Designing a nanobody against acyl carrier protein

The target, acyl carrier protein: MSNSNGEAQVREVLSTFHKDLVNLPADVDLIDSRLINSLAFISFMQDLIDASGREPDLDAVPIAKLRTIEGLVEIFFGSDEPVAQGAE

The starting nanobody (VHH): QVQLVESGGGLVQPGGRLRLSCAASGFTFRSYLMQWYRQSPGTERELVAAILSSGSFKDYGDSVKGRFTISRDNAKTTVYLEMNSLKPEDTATYYCSAYKNRINYWGRGTQVTVSS

The site is mostly helical. On the target, L39, I42, M45, L58, I63 and L66 form a hydrophobic surface, with polar S43 and Q46 beside it and acidic D47, D50 and E55 nearby. The nanobody starts with CDR2 over the hydrophobic part, CDR1 reaching Q46 and E55, and CDR3 against D47 and D50. Numbering runs sequentially along each chain, without an antibody scheme, and both chains have a D59.

All structures and shifts in binding here are computed predictions, and none has been checked by experiment. Each trial edits the nanobody and is compared with the template, meaning the best design so far.

1. L52Q, in CDR2, ranks about the same as the starting design, which remains the template. Leucine lies against the target's I42, M45, Q46 and I49, whereas glutamine makes a hydrogen bond to the backbone of I42. Elsewhere, the nanobody's F57 picks up M45 and its S56 bonds to target D59, while its S53 lets go of Q46. The gains and losses appear to cancel.

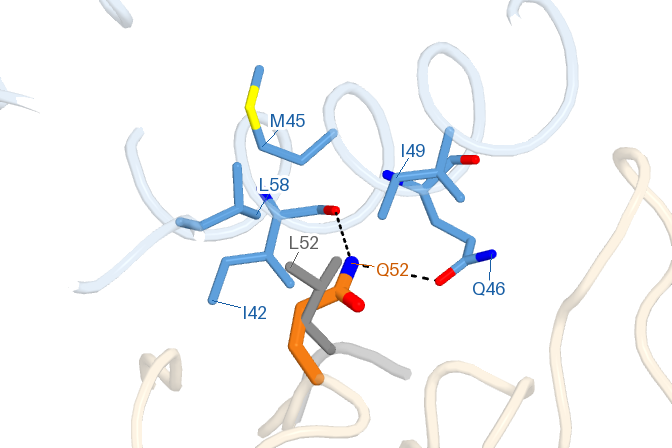
L52Q near the target's I42, M45, Q46 and I49, with the old side chain in gray, the new one in orange and target residues in blue. Only one of the repeated predictions is pictured each time, with dashes for its possible hydrogen bonds; the discussion ignores those that don't recur across predictions.

2. With N101A, in CDR3, predicted affinity falls. Both residues make the same backbone hydrogen bond to the target's D50, so the contacts do not explain the drop. A side chain as small as alanine may support the loop less well.

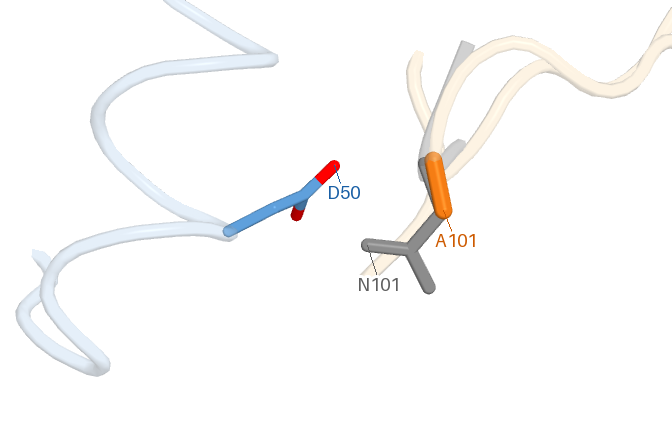
N101A beside the target's D50.

3. Y99W, also in CDR3, ranks far worse. Like tyrosine, tryptophan rests against the target's Q46 and D47 and hydrogen-bonds to D47. Its larger double ring may be awkward to fit on this polar stretch of helix, although the unchanged contacts give no direct sign of that.

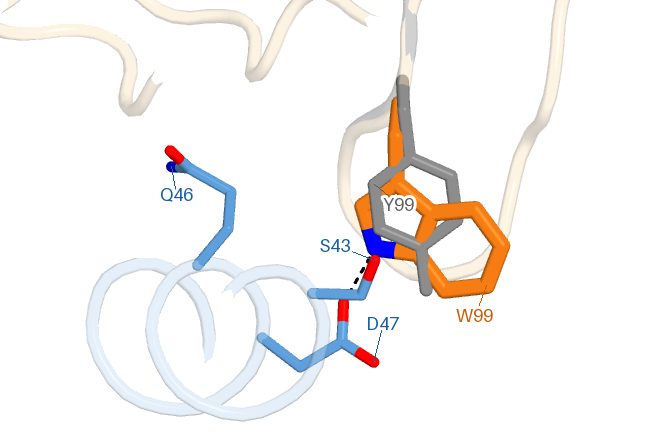
Y99W with the target's S43, Q46 and D47.

4. S31V, in CDR1, raises predicted affinity and becomes the template. Position 31 keeps its backbone hydrogen bond to the target's Q46, while in CDR2, S56 gains a bond to target D59 and S53 loses its bonds to Q46. Valine adds no contact of its own, so the cause is uncertain. Its branched side chain might steady the loop.

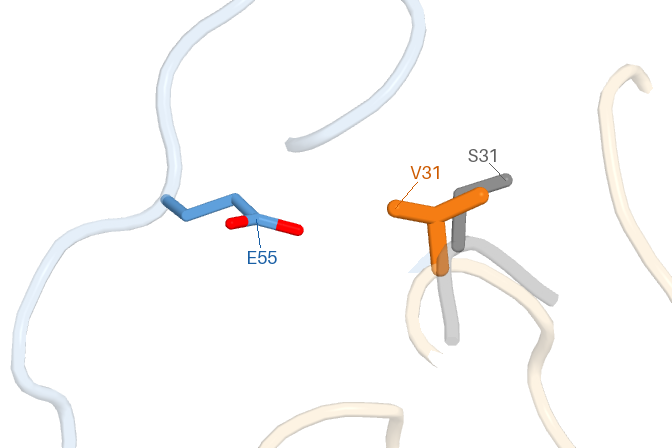
S31V near the target's E55.

5. R102K, in CDR3, leaves the ranking essentially unchanged and is not kept. In the current template, arginine forms a salt bridge with the target's E12. Lysine instead pairs with D47 and hydrogen-bonds to T16. With two acidic partners within reach, either long, positive side chain seems to serve.

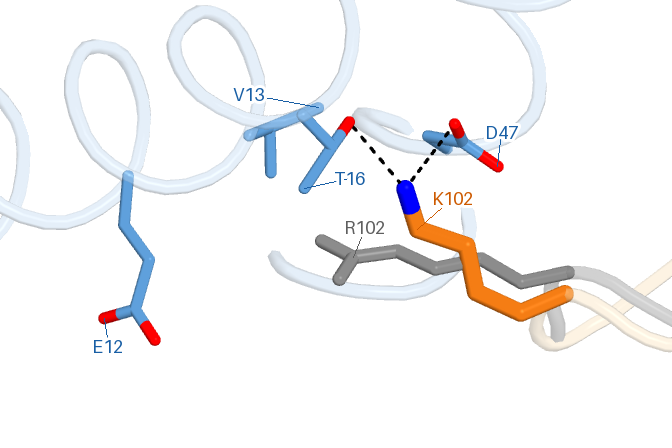
R102K among the target's E12, V13, T16 and D47.

6. Predicted affinity falls sharply with K100H, in CDR3. Lysine's salt bridge to the target's D50 gives way to a hydrogen bond and some packing against the same residue. Histidine is mostly uncharged at neutral pH, so the lost charge pairing is the likely cause. The nanobody's F57 also loses touch with target L66, and the return of the bonds from its S53 to Q46 does not make up the difference.

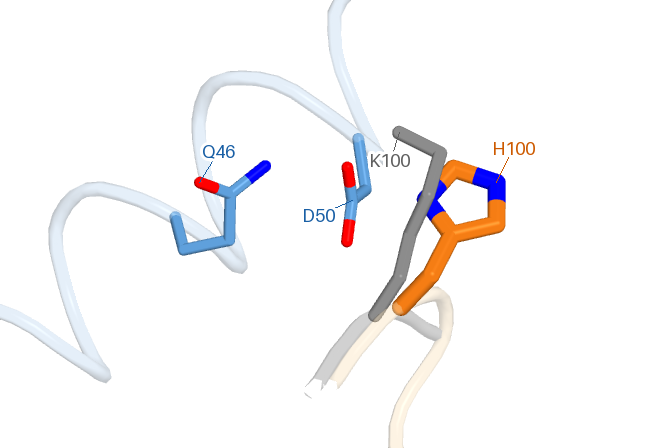
K100H beside the target's Q46 and D50.

7. N101Y ranks level with the template and is set aside. Tyrosine preserves the backbone bond to the target's D50 and adds packing there, while the nanobody's L52 slips away from target I49. Taken with trial 2, this suggests that position 101 has room for a large side chain but suffers when trimmed to alanine.

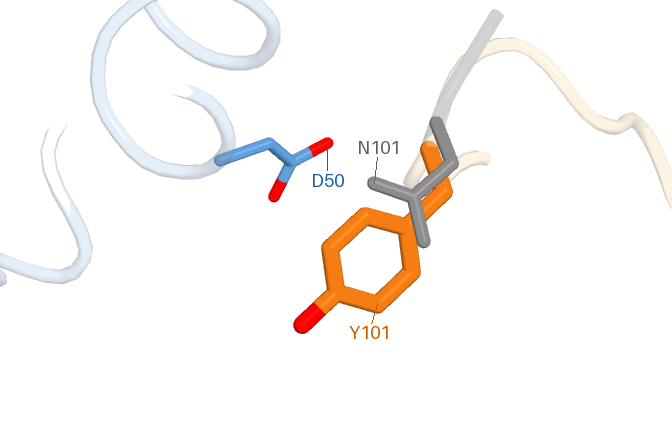
N101Y next to the target's D50.

8. F57M in CDR2 and K100H in CDR3 together rank worse. Phenylalanine covers the target's I42, L58, I63 and L66, while methionine shifts to F41, I42 and M45. Histidine again gives up the salt bridge to D50. K100H alone causes a large drop on this same template, so it could account for the loss, and there is no clear evidence against methionine.

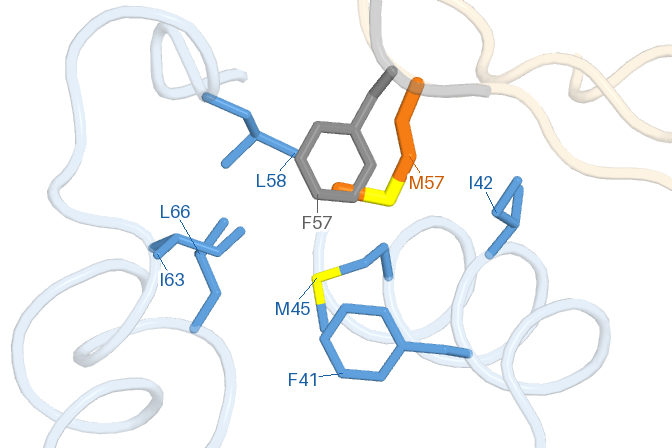
F57M among the target's F41, I42, M45, L58, I63 and L66.

9. Pairing Y32V in CDR1 with Y99F in CDR3 lowers predicted affinity steeply. Position 32 only grazes the target's Q46 with either side chain. Phenylalanine at 99 lacks tyrosine's hydroxyl, loses the hydrogen bond to D47 and lies against S43 and Q46 instead. The nanobody's R102 swings from E12 to D47, and its F57 and D59 both leave target I42. The missing hydroxyl is a plausible contributor, but neither edit is tested alone.

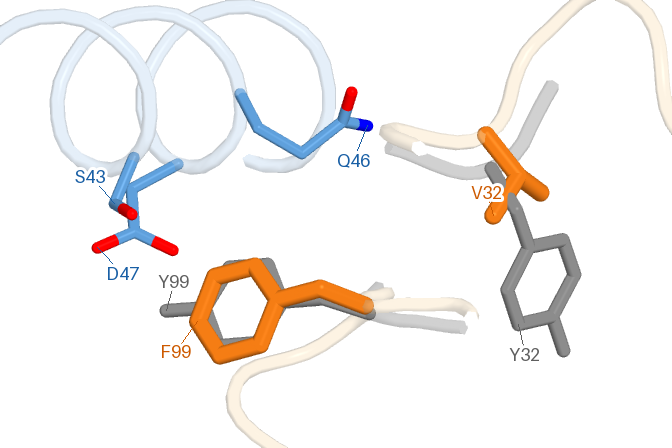
Y99F and Y32V with the target's S43, Q46 and D47.

10. R102G ranks worse. Glycine makes no lasting contact with the target, so the salt bridge to E12 disappears, and the neighboring N101 loses its backbone bond to target D50. Since lysine is tolerated here, the drop probably reflects the missing positive side chain, perhaps compounded by a more flexible CDR3.

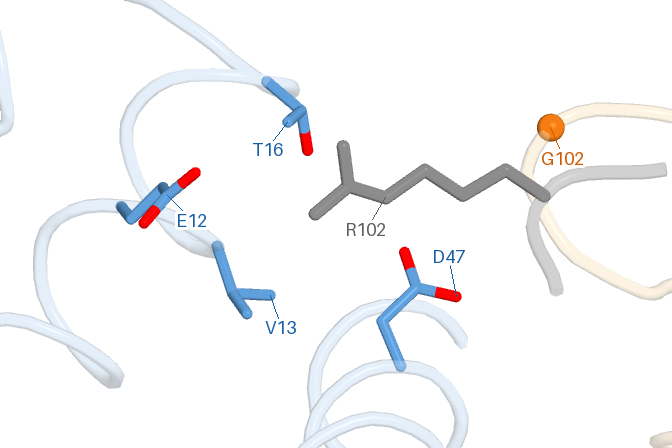
R102G with the target's E12, V13, T16 and D47.

11. I51K, in CDR2, ranks better and joins S31V in the template. Neither isoleucine nor lysine is in steady contact with the target, but the surrounding loop adjusts. S53 regains its hydrogen bonds to the target's Q46, S56 adds a backbone bond to target D59, and F57 leaves I42. The benefit is presumably indirect, coming from the shape of the loop or from extra positive charge near an acidic protein.

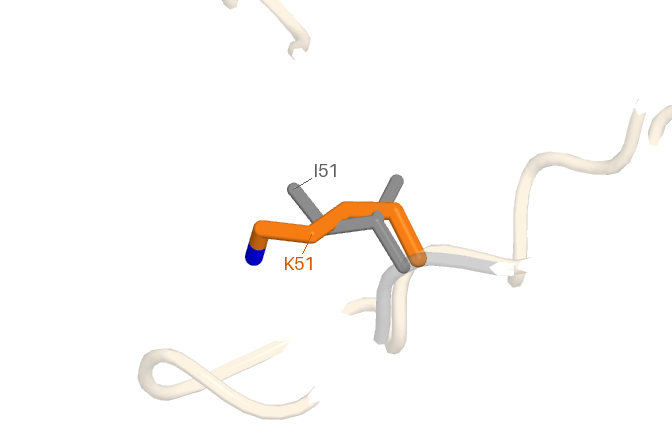
I51K, with no target residue close enough to be drawn.

12. L33R, in CDR1, brings a large fall in predicted affinity. Leucine fits against the target's I42, S43 and Q46, but arginine holds only Q46 and finds no salt bridge. The nanobody's V31 also loses its bond to Q46, and its A50 comes away from I42. A long, charged side chain seems poorly suited to this central spot, despite the acidic residues farther along the helix.

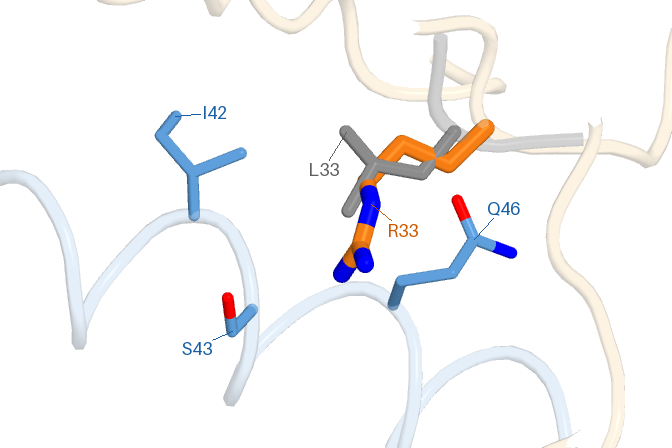
L33R facing the target's I42, S43 and Q46.

13. F57L makes no appreciable difference to the ranking, and the template keeps phenylalanine. The ring touches the target's M45, L58, I63 and L66, whereas leucine reaches only L58. That so much packing can go without a clear cost is unexplained, but it suggests that a smaller hydrophobic residue is enough here.

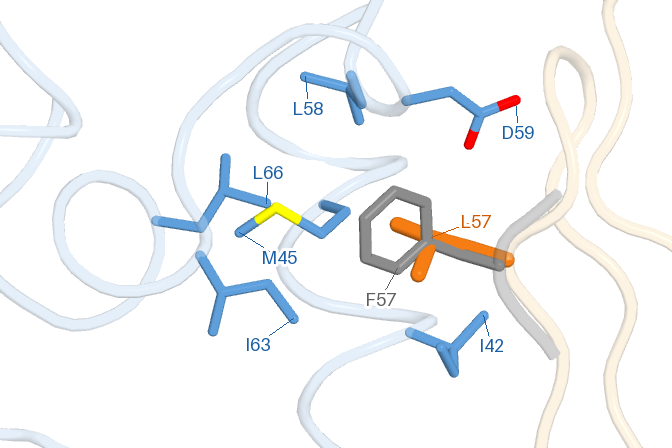
F57L near the target's I42, M45, L58, I63 and L66.

14. L33I ranks far worse. Isoleucine retains the target's I42 and Q46 but misses S43. The nanobody's S53 also loses its backbone bond to Q46, and its N101 stops packing against D50. Isoleucine has the same size and hydrophobicity as leucine but branches closer to the backbone, so with trial 12 this points to a position that depends on leucine's particular shape.

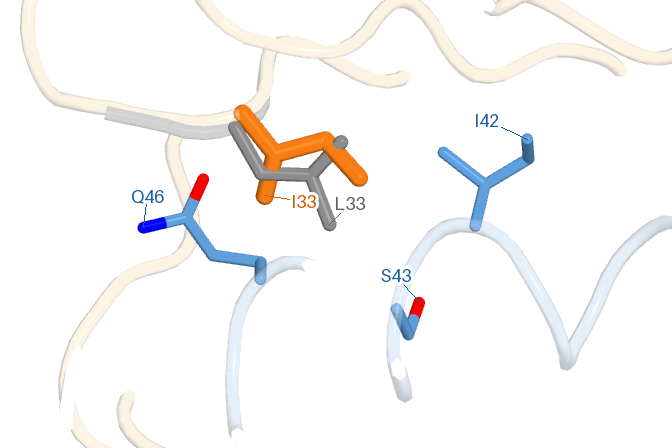
L33I facing the target's I42, S43 and Q46.

15. Predicted affinity falls with Y32I. Both side chains merely brush the target's Q46, and the changes appear around them. The nanobody's L33 gains a backbone bond to Q46 and its F57 regains I42, while S53 releases Q46 and L52 releases I49. Tyrosine may help to hold the binding loops in place, which would also make Y32V a possible contributor in trial 9.

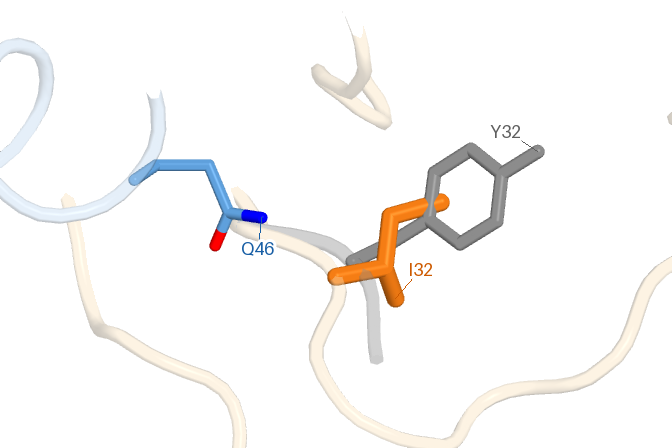
Y32I beside the target's Q46.

16. D59A, in the nanobody's CDR2, leaves predicted affinity about where it was and is not carried forward. Aspartate hydrogen-bonds to the target's S38 and to the backbone of L39. Alanine loses both bonds but still lies against S38, L39 and I42. The bonds may do little more than repay the cost of taking a charged group out of water.

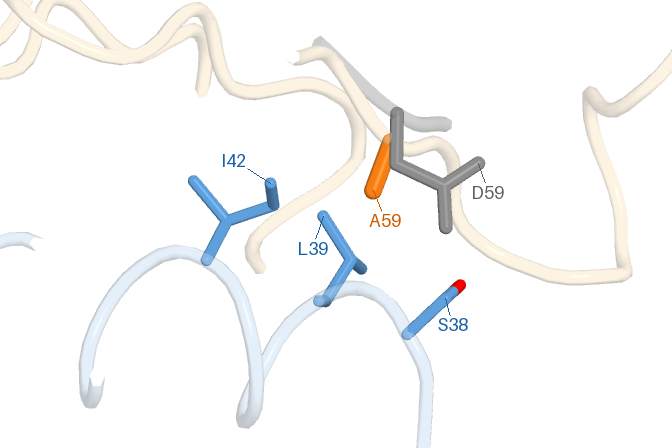
The nanobody's D59A next to the target's S38, L39 and I42.

17. G55D in CDR2 and Y99R in CDR3 together raise predicted affinity, and both enter the template. Arginine replaces tyrosine's packing and hydrogen bond with a salt bridge to the target's D47. Where glycine hardly meets target D59, aspartate makes a backbone hydrogen bond to it, though this brings two negative charges close together. The nanobody's L33 also gains a backbone bond to Q46 as S53 loses its hold there. The new salt bridge is an appealing explanation, but the two edits cannot be credited separately.

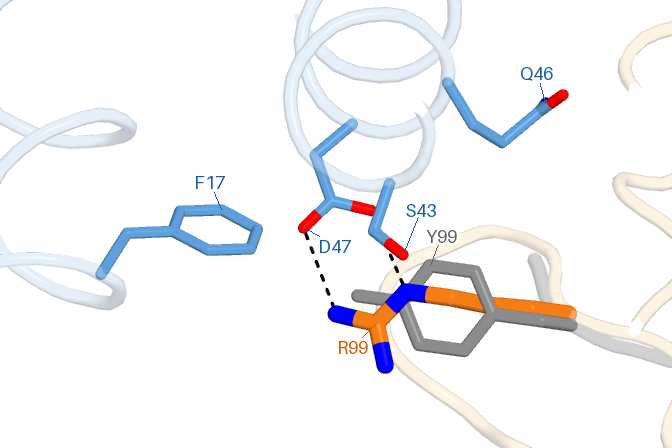
Y99R with the target's F17, S43, Q46 and D47.

The best design overall carries S31V, I51K, G55D and Y99R. It ranks far better than the start, and its interface is predicted with confidence.

Its sequence: QVQLVESGGGLVQPGGRLRLSCAASGFTFRVYLMQWYRQSPGTERELVAAKLSSDSFKDYGDSVKGRFTISRDNAKTTVYLEMNSLKPEDTATYYCSARKNRINYWGRGTQVTVSS

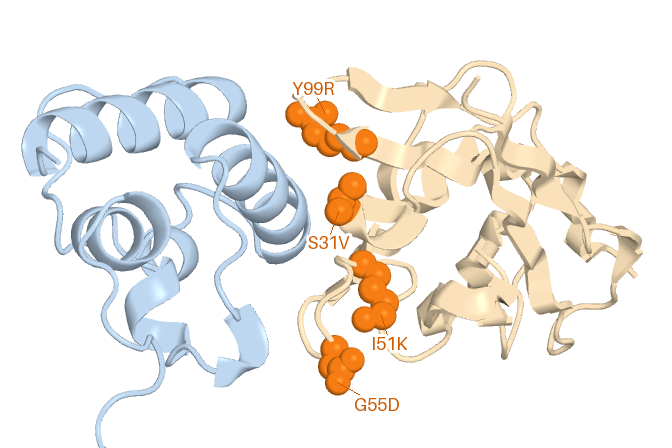
The whole final complex, with the target in pale blue, the nanobody in pale orange and the side chains that differ from the start as orange spheres.

The predictions favor a binder with a close-fitting hydrophobic center and positive charges along the target's acidic edge. At the center, the nanobody's L33 sits against I42, S43 and Q46, and both arginine and isoleucine fare much worse there. Its L47, A50, L52 and F57 cover the hydrophobic surface with more latitude, since glutamine at 52 and leucine at 57 are each tolerated. Alanine can likewise replace the nanobody's D59.

Along the edge, the favored design pairs its R99 with the target's D47, K100 with D50, R102 with E12 and R30 with E55. The case for positive charge is clearest at 100 and at 102, where lysine does as well as arginine. Arginine at 99 is supported only in combination with D55. The predictions argue against histidine at 100, glycine at 102, alanine at 101, tryptophan at 99 and probably phenylalanine at 99 too.

Positions with little or no side-chain contact matter as well. The predictions favor valine at 31, lysine at 51 and keeping tyrosine at 32, possibly because these residues help set the shape of the loops that meet the target.